The target was a DUF4258 domain-containing protein from Candidatus Curtissbacteria: MKIVFTKHASKKFSDFKDFGIIITQLQVKNVVLKSKYNLSDNGNKISASSFNENHNLRVVYKEEKGDIIIITFYIYKKGRYGEY

The starting nanobody, numbered sequentially along its chain, was: EVQLVESGGGLVQPGGSLRLSCAASRFNSFIDILYWVRQAPGKGLEWVSEIERYAGYTKYPDSVKGRFTISRDNAKNTLYLQMNSLRPEDTAVYYCAAEDPLLSYLGSGNRYHYRGQGTLVTVSS

Structure prediction before any mutation:
């Protein structure tokens, strides 16, 4: 099993860093590997876990042939989607 | 600069259907959440639907659930709202809107960071 980042997802690490926010590949992978997921209407999987006291890290991904493809990720306020 | 342009509004009878379109351009990499919101005459802004730009996960308030469907065509960079079983209380100016979760994280209180000029929907006999 491999975890692969799309070009868009790969770029977001440096985009966050430009605003002083450090998010690592390991953090994103851990969200996918250690959290339950929901399905979107188009079949993509969505997992989230705590980023800090008030916010979660939300990751959008899909599975292809046993591999995980990270599509995007972002930070959102806890409770928005029923997560803590 | 982010641009959102709504179209497809008009006059329709109760029970009718209407499909709104939103042409989007110049999104930055942080814009991940798109909305339809509406404002009835003399009323405040009301959330109507939400879709995640890349995930396609959708949400609706009870007032429109089962009647309205938000969708997105990524190739055309277009957001849609299919409105069925329209009622007079659905009369409003409809706006598409975009949220930048980074701006929300940095302290913005407003989720609708970018919004178009709106399109009028009138549901009347």
């Amino acid at each position: 099993m491999k975890i692969v980042f799309t070009k868009h997802a790969s770029k977001k690490f440096s985009d966050f860093k430009d605003f002083g926010i450090i998010i690592t590949q390991l953090q994103v992978k851990n969200v996918v590997l250690k959290s339950k997921y929901n399905l979107s209407d188009n079949g993509n999987k969505i997992s989230a876990s705590s980023f800090n006291e008030n916010h979660n890290l939300r990751v959008v991904y899909k599975e292809e042939k046993g591999d995980i493809i990270i599509i995007t990720f972002y930070i959102y306020k806890k409770g928005r989607y029923g997560e803590y | 600069e982010v641009q959102l342009v709504e179209s497809g509004g008009g006059l329709v009878q109760p029970g009718g259907s209407l499909r709104l379109s939103c042409a989007a351009s110049r999104f930055n990499s942080f814009i991940d959440i798109l909305y339809w919101v509406r404002q009835a005459p003399g009323k405040g802004l009301e959330w109507v639907s939400e879709i995640e730009r890349y995930a396609g996960y959708t949400k609706y308030p009870d007032s429109v659930k089962g009647r309205f469907t938000i969708s997105r065509d990524n190739a055309k960079n277009t957001l849609y709202l299919q409105m069925n079983s329209l009622r007079p209380e659905d009369t409003a100016v409809y706006y598409c809107a975009a949220e930048d979760p980074l701006l929300s994280y940095l302290g913005s209180g407003n989720r609708y960071h970018y919004r178009g000029q709106g399109t009028l929907v009138t549901v009347s006999s």

All structures and binding outcomes here were computed predictions, not laboratory measurements.

## Trial 1: I33F+A55S

I33F+A55S was neutral for predicted binding, so the starting design remained the template (the best design so far). In CDR1, F33 lay against target Y74 as isoleucine had. In CDR2, S55 touched target I71, replacing alanine's contact with target V60 and its backbone hydrogen bond to target N42.

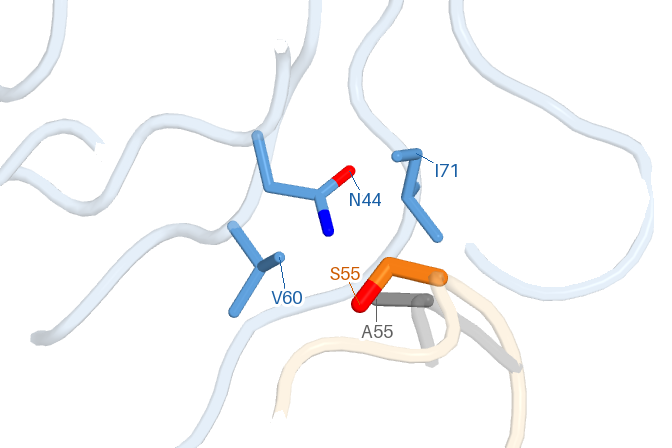
A55S near target N44, V60 and I71, with the old binder laid onto the new pose, the old side chain gray, the new one orange and target residues blue. Only one of the repeated predictions is pictured each time, with dashes for its possible hydrogen bonds; some don't hold up in repeat predictions, and the text doesn't count them.

## Trial 2: A55M

Given A55M, binding was expected to diminish. Methionine reached target N44, V60 and I71, but the backbone bond to target N42 disappeared, and binder Y57 and T58 lost their contacts with target S40 and D41. Fitting the long side chain may have displaced this stretch of CDR2.

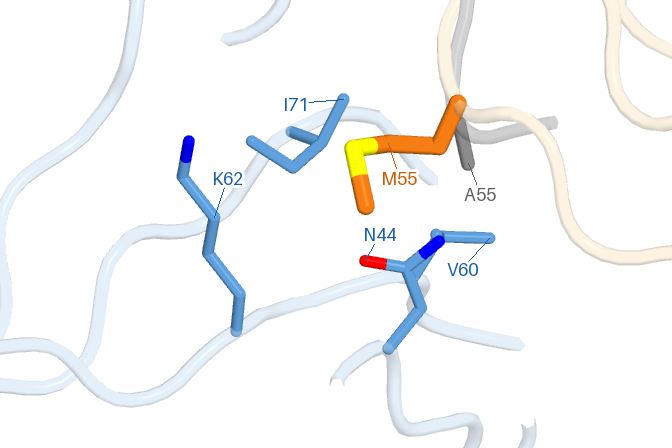
A55M near target N44, V60, K62 and I71, with the old binder laid onto the new pose.

## Trial 3: E52A

The E52A mutation compromised predicted affinity. This CDR2 glutamate had formed a salt bridge with target R58 and a hydrogen bond to target Y74. Alanine made no lasting contact, and binder I33 and A55 also lost theirs. The cost could have come from lost bulk as well as lost polar bonds.

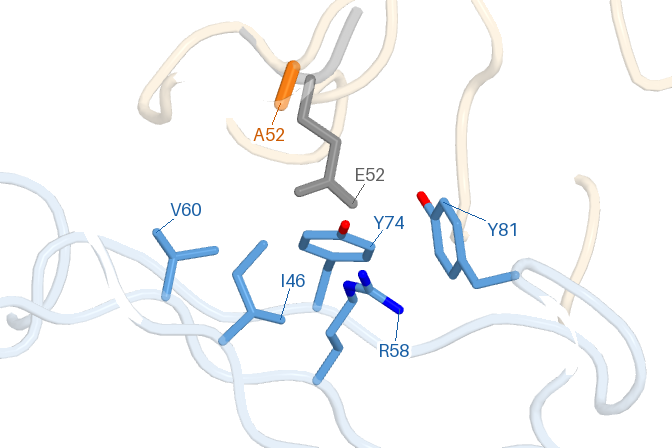
E52A among target I46, R58, V60, Y74 and Y81.

## Trial 4: T58I

For T58I, predicted binding was flat. The CDR2 threonine had hydrogen-bonded to target D41, which isoleucine, lacking a hydroxyl, only grazed. That bond apparently contributed little.

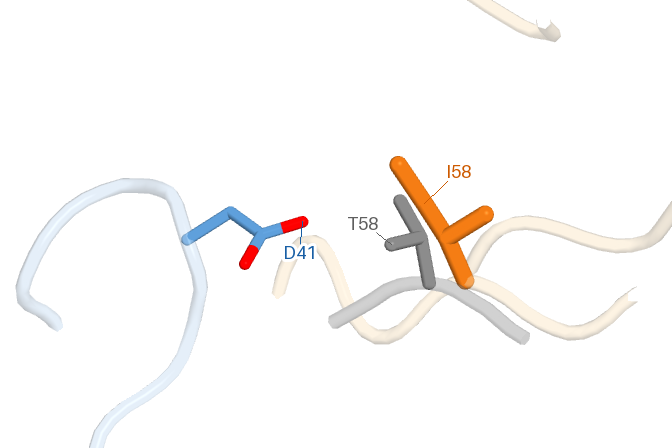
T58I beside target D41.

## Trial 5: Y57L

Variant Y57L had a computed affinity similar to the template's. The CDR2 tyrosine had rested on target S40 and I46, whereas leucine met target Y81, as binder E52 now did too. One patch of packing seemed to compensate for the other.

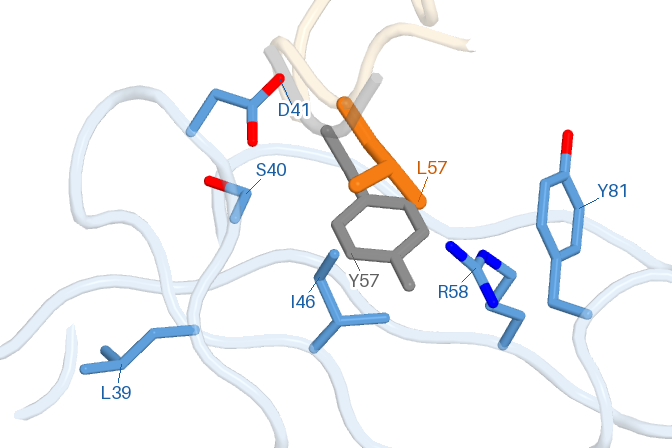
Y57L with target L39, S40, D41, I46, R58 and Y81.

## Trial 6: Y54D

With Y54D, modelled binding suffered. The CDR2 ring had lain against target H8 and I71, while aspartate only brushed target N44, I71 and T72. Binder A55, Y57 and T58 lost contacts as well. A short, charged side chain was probably poor cover for this partly nonpolar surface.

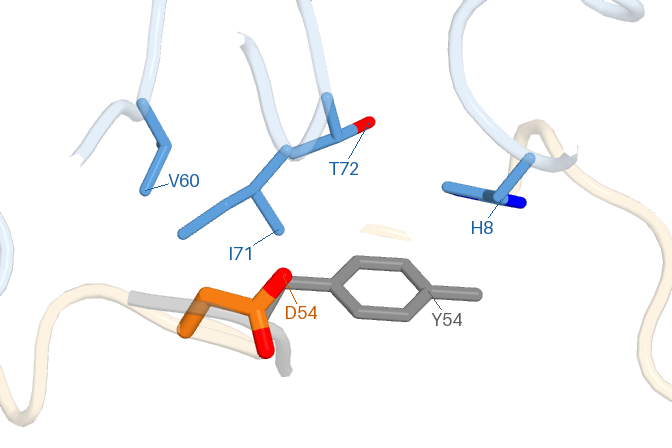
Y54D near target H8, V60, I71 and T72.

## Trial 7: I33L+Y57F

I33L+Y57F was a winner for predicted binding and became the template. L33 kept the contact with target Y74. F57 spread across target L39, S40, D41, N44, K45 and I46, where tyrosine had covered just S40 and I46, and binder A55 shifted onto target N44. Losing the hydroxyl may have let the ring settle against these strands, although neither mutation was tested alone.

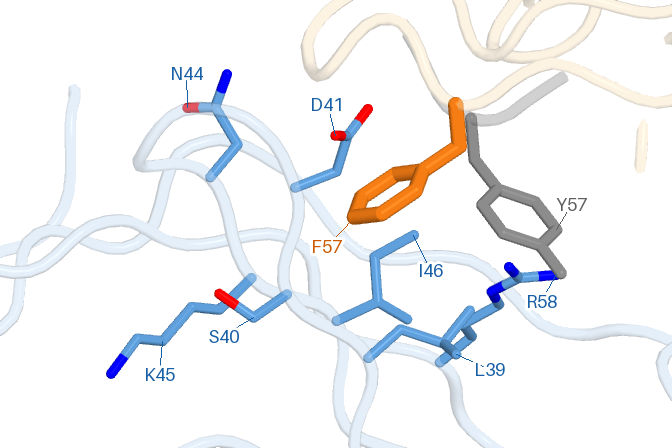
Y57F against target L39, S40, D41, N44, K45 and I46.

## Trial 8: D32V

Given D32V, expected binding was unaltered. This CDR1 position stayed against target Y74 but gave up a salt bridge with target K12 and a hydrogen bond to target T72. New packing elsewhere, including binder F30 on target K12, may have offset the loss.

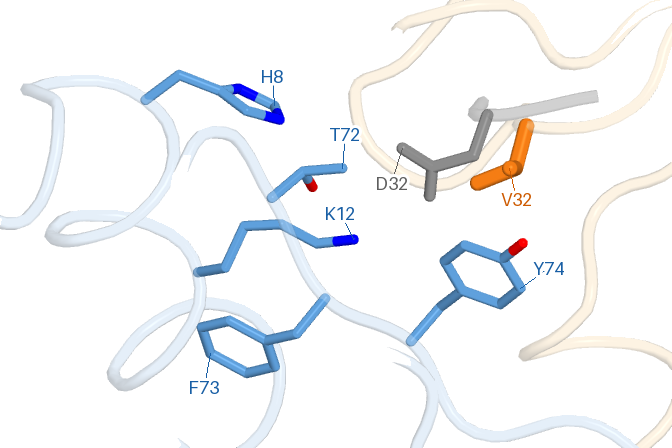
D32V near target H8, K12, T72, F73 and Y74.

## Trial 9: L33D

The L33D mutation severely compromised predicted affinity. Aspartate traded leucine's packing on target Y74 for a salt bridge with target R80 and a hydrogen bond to target Y81. Binder D32 and E50 lost hydrogen bonds to target T72 and Y81. The new bonds probably could not repay the cost of stripping water from a charge in these aromatic surroundings.

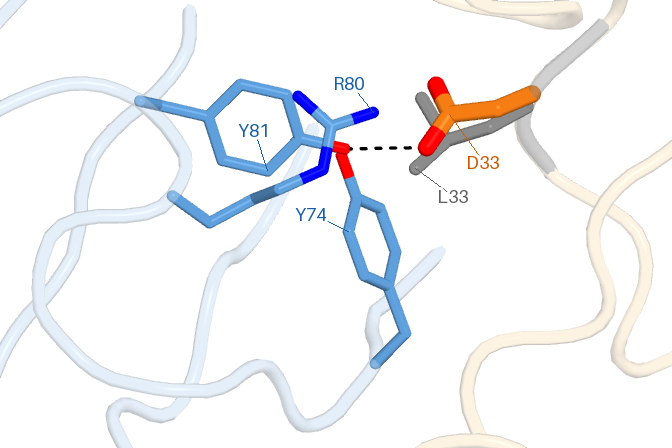
L33D among target Y74, R80 and Y81.

## Trial 10: Y105A

For Y105A, predicted binding was down. The CDR3 tyrosine had nestled among target I21, F51, H55 and I75 and hydrogen-bonded to target N52. Alanine reached only I75 of these, presumably leaving the ring's space unfilled.

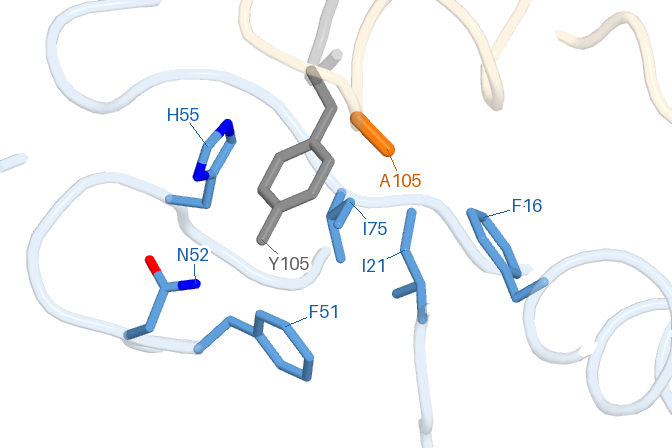
Y105A with target F16, I21, F51, N52, H55 and I75.

## Trial 11: S29Y

Variant S29Y had a lower computed affinity than the template. The CDR1 serine had hydrogen-bonded to target D15. Tyrosine instead bonded to the backbone of target K7 and H8 and leaned on target H8 and K11. Binder F57 lost target L39 and S40, and binder Y35 lost its bond to target R80, suggesting that the larger residue shifted the nanobody.

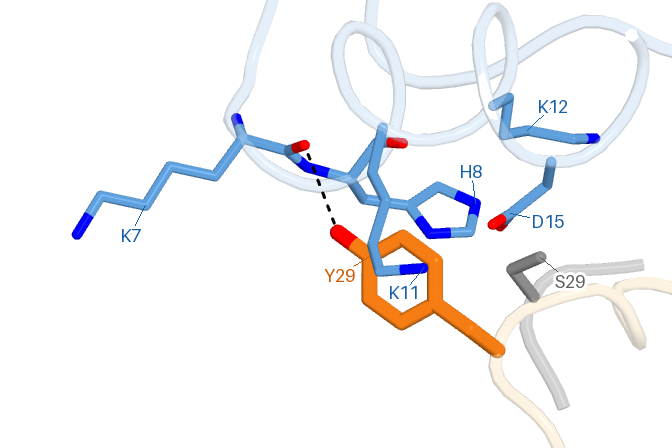
S29Y near target K7, H8, K11, K12 and D15.

## Trial 12: E50M+A55F

With E50M+A55F, both in CDR2, modelled binding suffered. M50 touched target Y81 without glutamate's hydrogen bond. F55 covered target N44, K45, I46 and V60 but lost the backbone bond to N44, while binder F57 lost target S40, D41 and N44. The two rings may have competed for room, but either mutation could have been responsible.

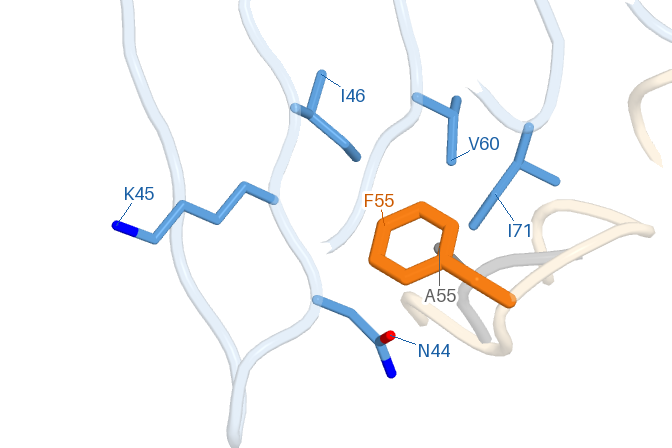
A55F against target N44, K45, I46, V60 and I71.

## Trial 13: E52I

E52I was neutral for predicted binding. In this template the glutamate simply lay against target V60, without its earlier polar bonds, and isoleucine lightly touched target I46 and V60. Alongside E52A, this suggested that bulk mattered more than charge, though the two trials used different templates.

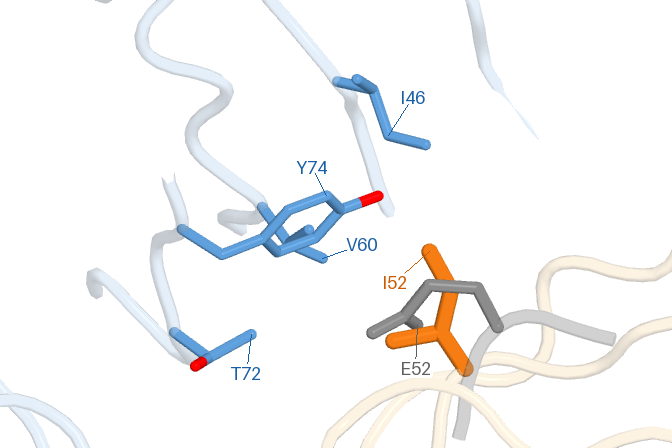
E52I near target I46, V60, T72 and Y74.

## Trial 14: A55I

Given A55I, binding was expected to stay about the same. Isoleucine lost the backbone bond to target N44 but contacted target N44, K45, I46 and V60. Unlike the M55 and F55 variants, this one cost binder position 57 no packing, which may explain why it was tolerated.

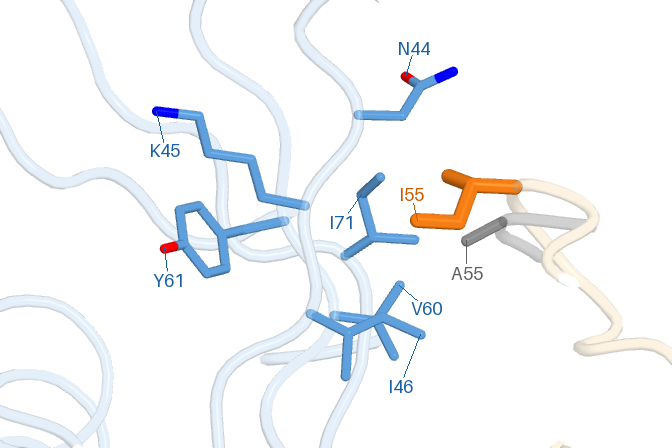
A55I with target N44, K45, I46, V60, Y61 and I71.

## Trial 15: L33Y

The L33Y mutation reduced predicted affinity. Tyrosine stayed on target Y74, added a hydrogen bond to it and reached target Y81. However, binder E50 lost its bond to that same Y81, and binder L102 and Y105 lost target F16 and F51, respectively. The local gains seemingly came at the expense of the wider fit.

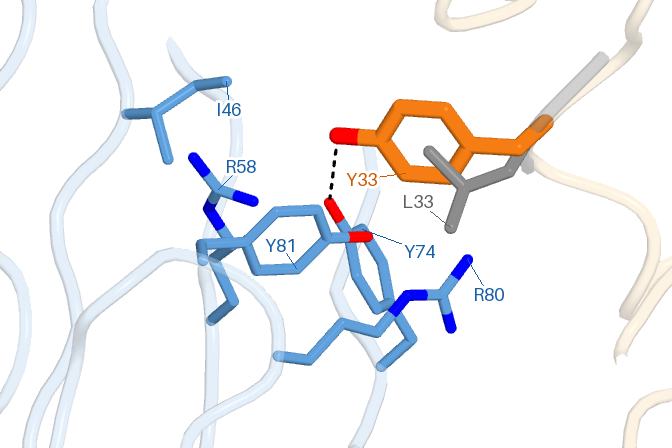
L33Y among target I46, R58, Y74, R80 and Y81.

## Trial 16: D32E

For D32E, predicted binding was up, and the mutation joined the template. Glutamate kept aspartate's interactions with target K12, T72 and Y74 and added packing on T72. Binder E52 regained its bonds to target R58 and Y74, while binder L33 moved from target Y74 to Y76. The extra methylene plausibly let the acid reach its partners with an easier fit.

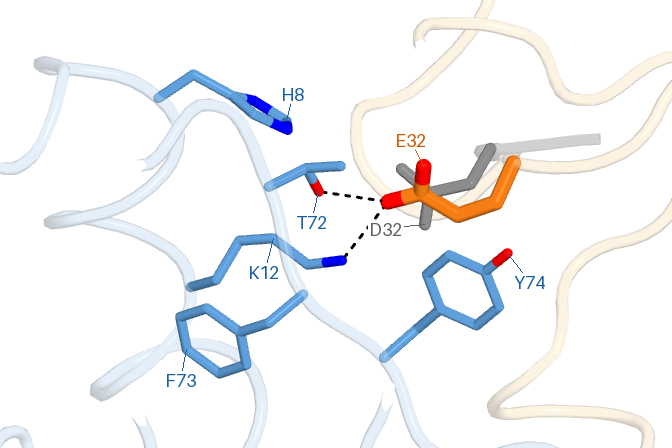
D32E near target H8, K12, T72, F73 and Y74.

## Trial 17: L33G

Variant L33G fell below the template in computed affinity. Leucine had rested on target Y76 and R80, whereas glycine held no stable contact. Binder Y35 and E99 gained bonds to target R80, but binder E50 and E52 lost hydrogen bonds to target Y81 and Y74. Removing the side chain probably left a gap and may have loosened CDR1.

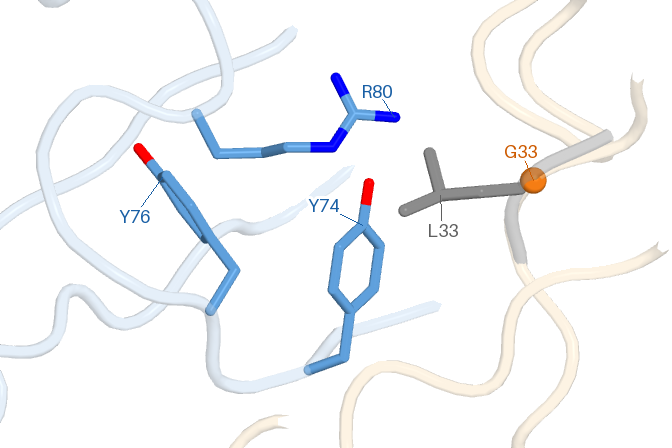
L33G beside target Y74, Y76 and R80.

## Trial 18: G109T

With G109T, modelled binding improved, and the mutation was kept. Neither residue at this CDR3 position made a persistent target contact, so direct contacts did not explain the gain. Elsewhere, binder F30 gained packing on target K12 and binder Y35 a hydrogen bond to target R80. Threonine, being less flexible than glycine, may have steadied the loop.

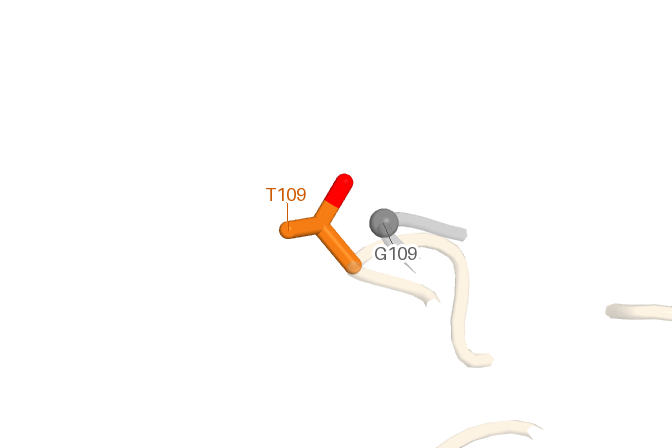
G109T, with no target residue close enough to be drawn.

## The resulting design and the target's preferences

The best design carried D32E+I33L+Y57F+G109T and was predicted to bind far better than the start, with a confidently modelled interface. Its sequence was: EVQLVESGGGLVQPGGSLRLSCAASRFNSFIELLYWVRQAPGKGLEWVSEIERYAGFTKYPDSVKGRFTISRDNAKNTLYLQMNSLRPEDTAVYYCAAEDPLLSYLGSTNRYHYRGQGTLVTVSS

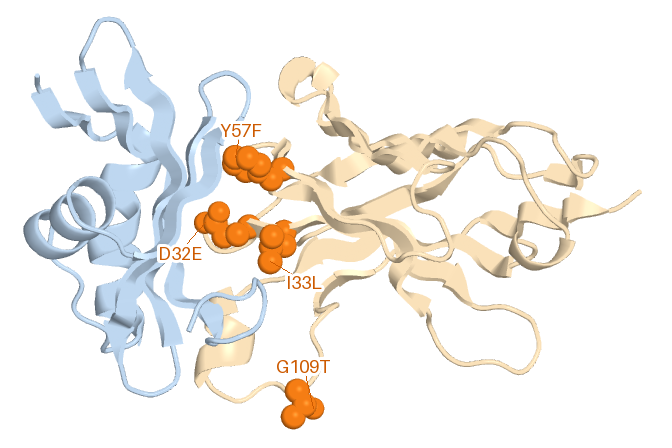
The whole final complex, with the target pale blue, the binder pale orange and side chains that differ from the start as orange spheres.

The predictions favored three aromatic anchors on the binder: Y54 against target H8 and I71, F57 across the target strands from L39 to I46, and Y105 among target I21, H55 and I75. At binder position 33, beside target Y74 and Y76, they favored a nonpolar side chain such as leucine, though L33 and F57 showed their benefit only as a pair. Glutamate did best at binder position 32, linking target K12 and T72. Serine suited binder position 29, a side chain larger than alanine suited 52, and threonine beat glycine at 109.

The predictions disfavored aspartate most strongly at binder position 33, along with tyrosine or glycine there. They also went against removing the binder's rings at 54 or 105, placing tyrosine at 29, and adding bulk at 55 where it disturbed position 57. Extra contacts at one position often brought no predicted gain when others were lost elsewhere.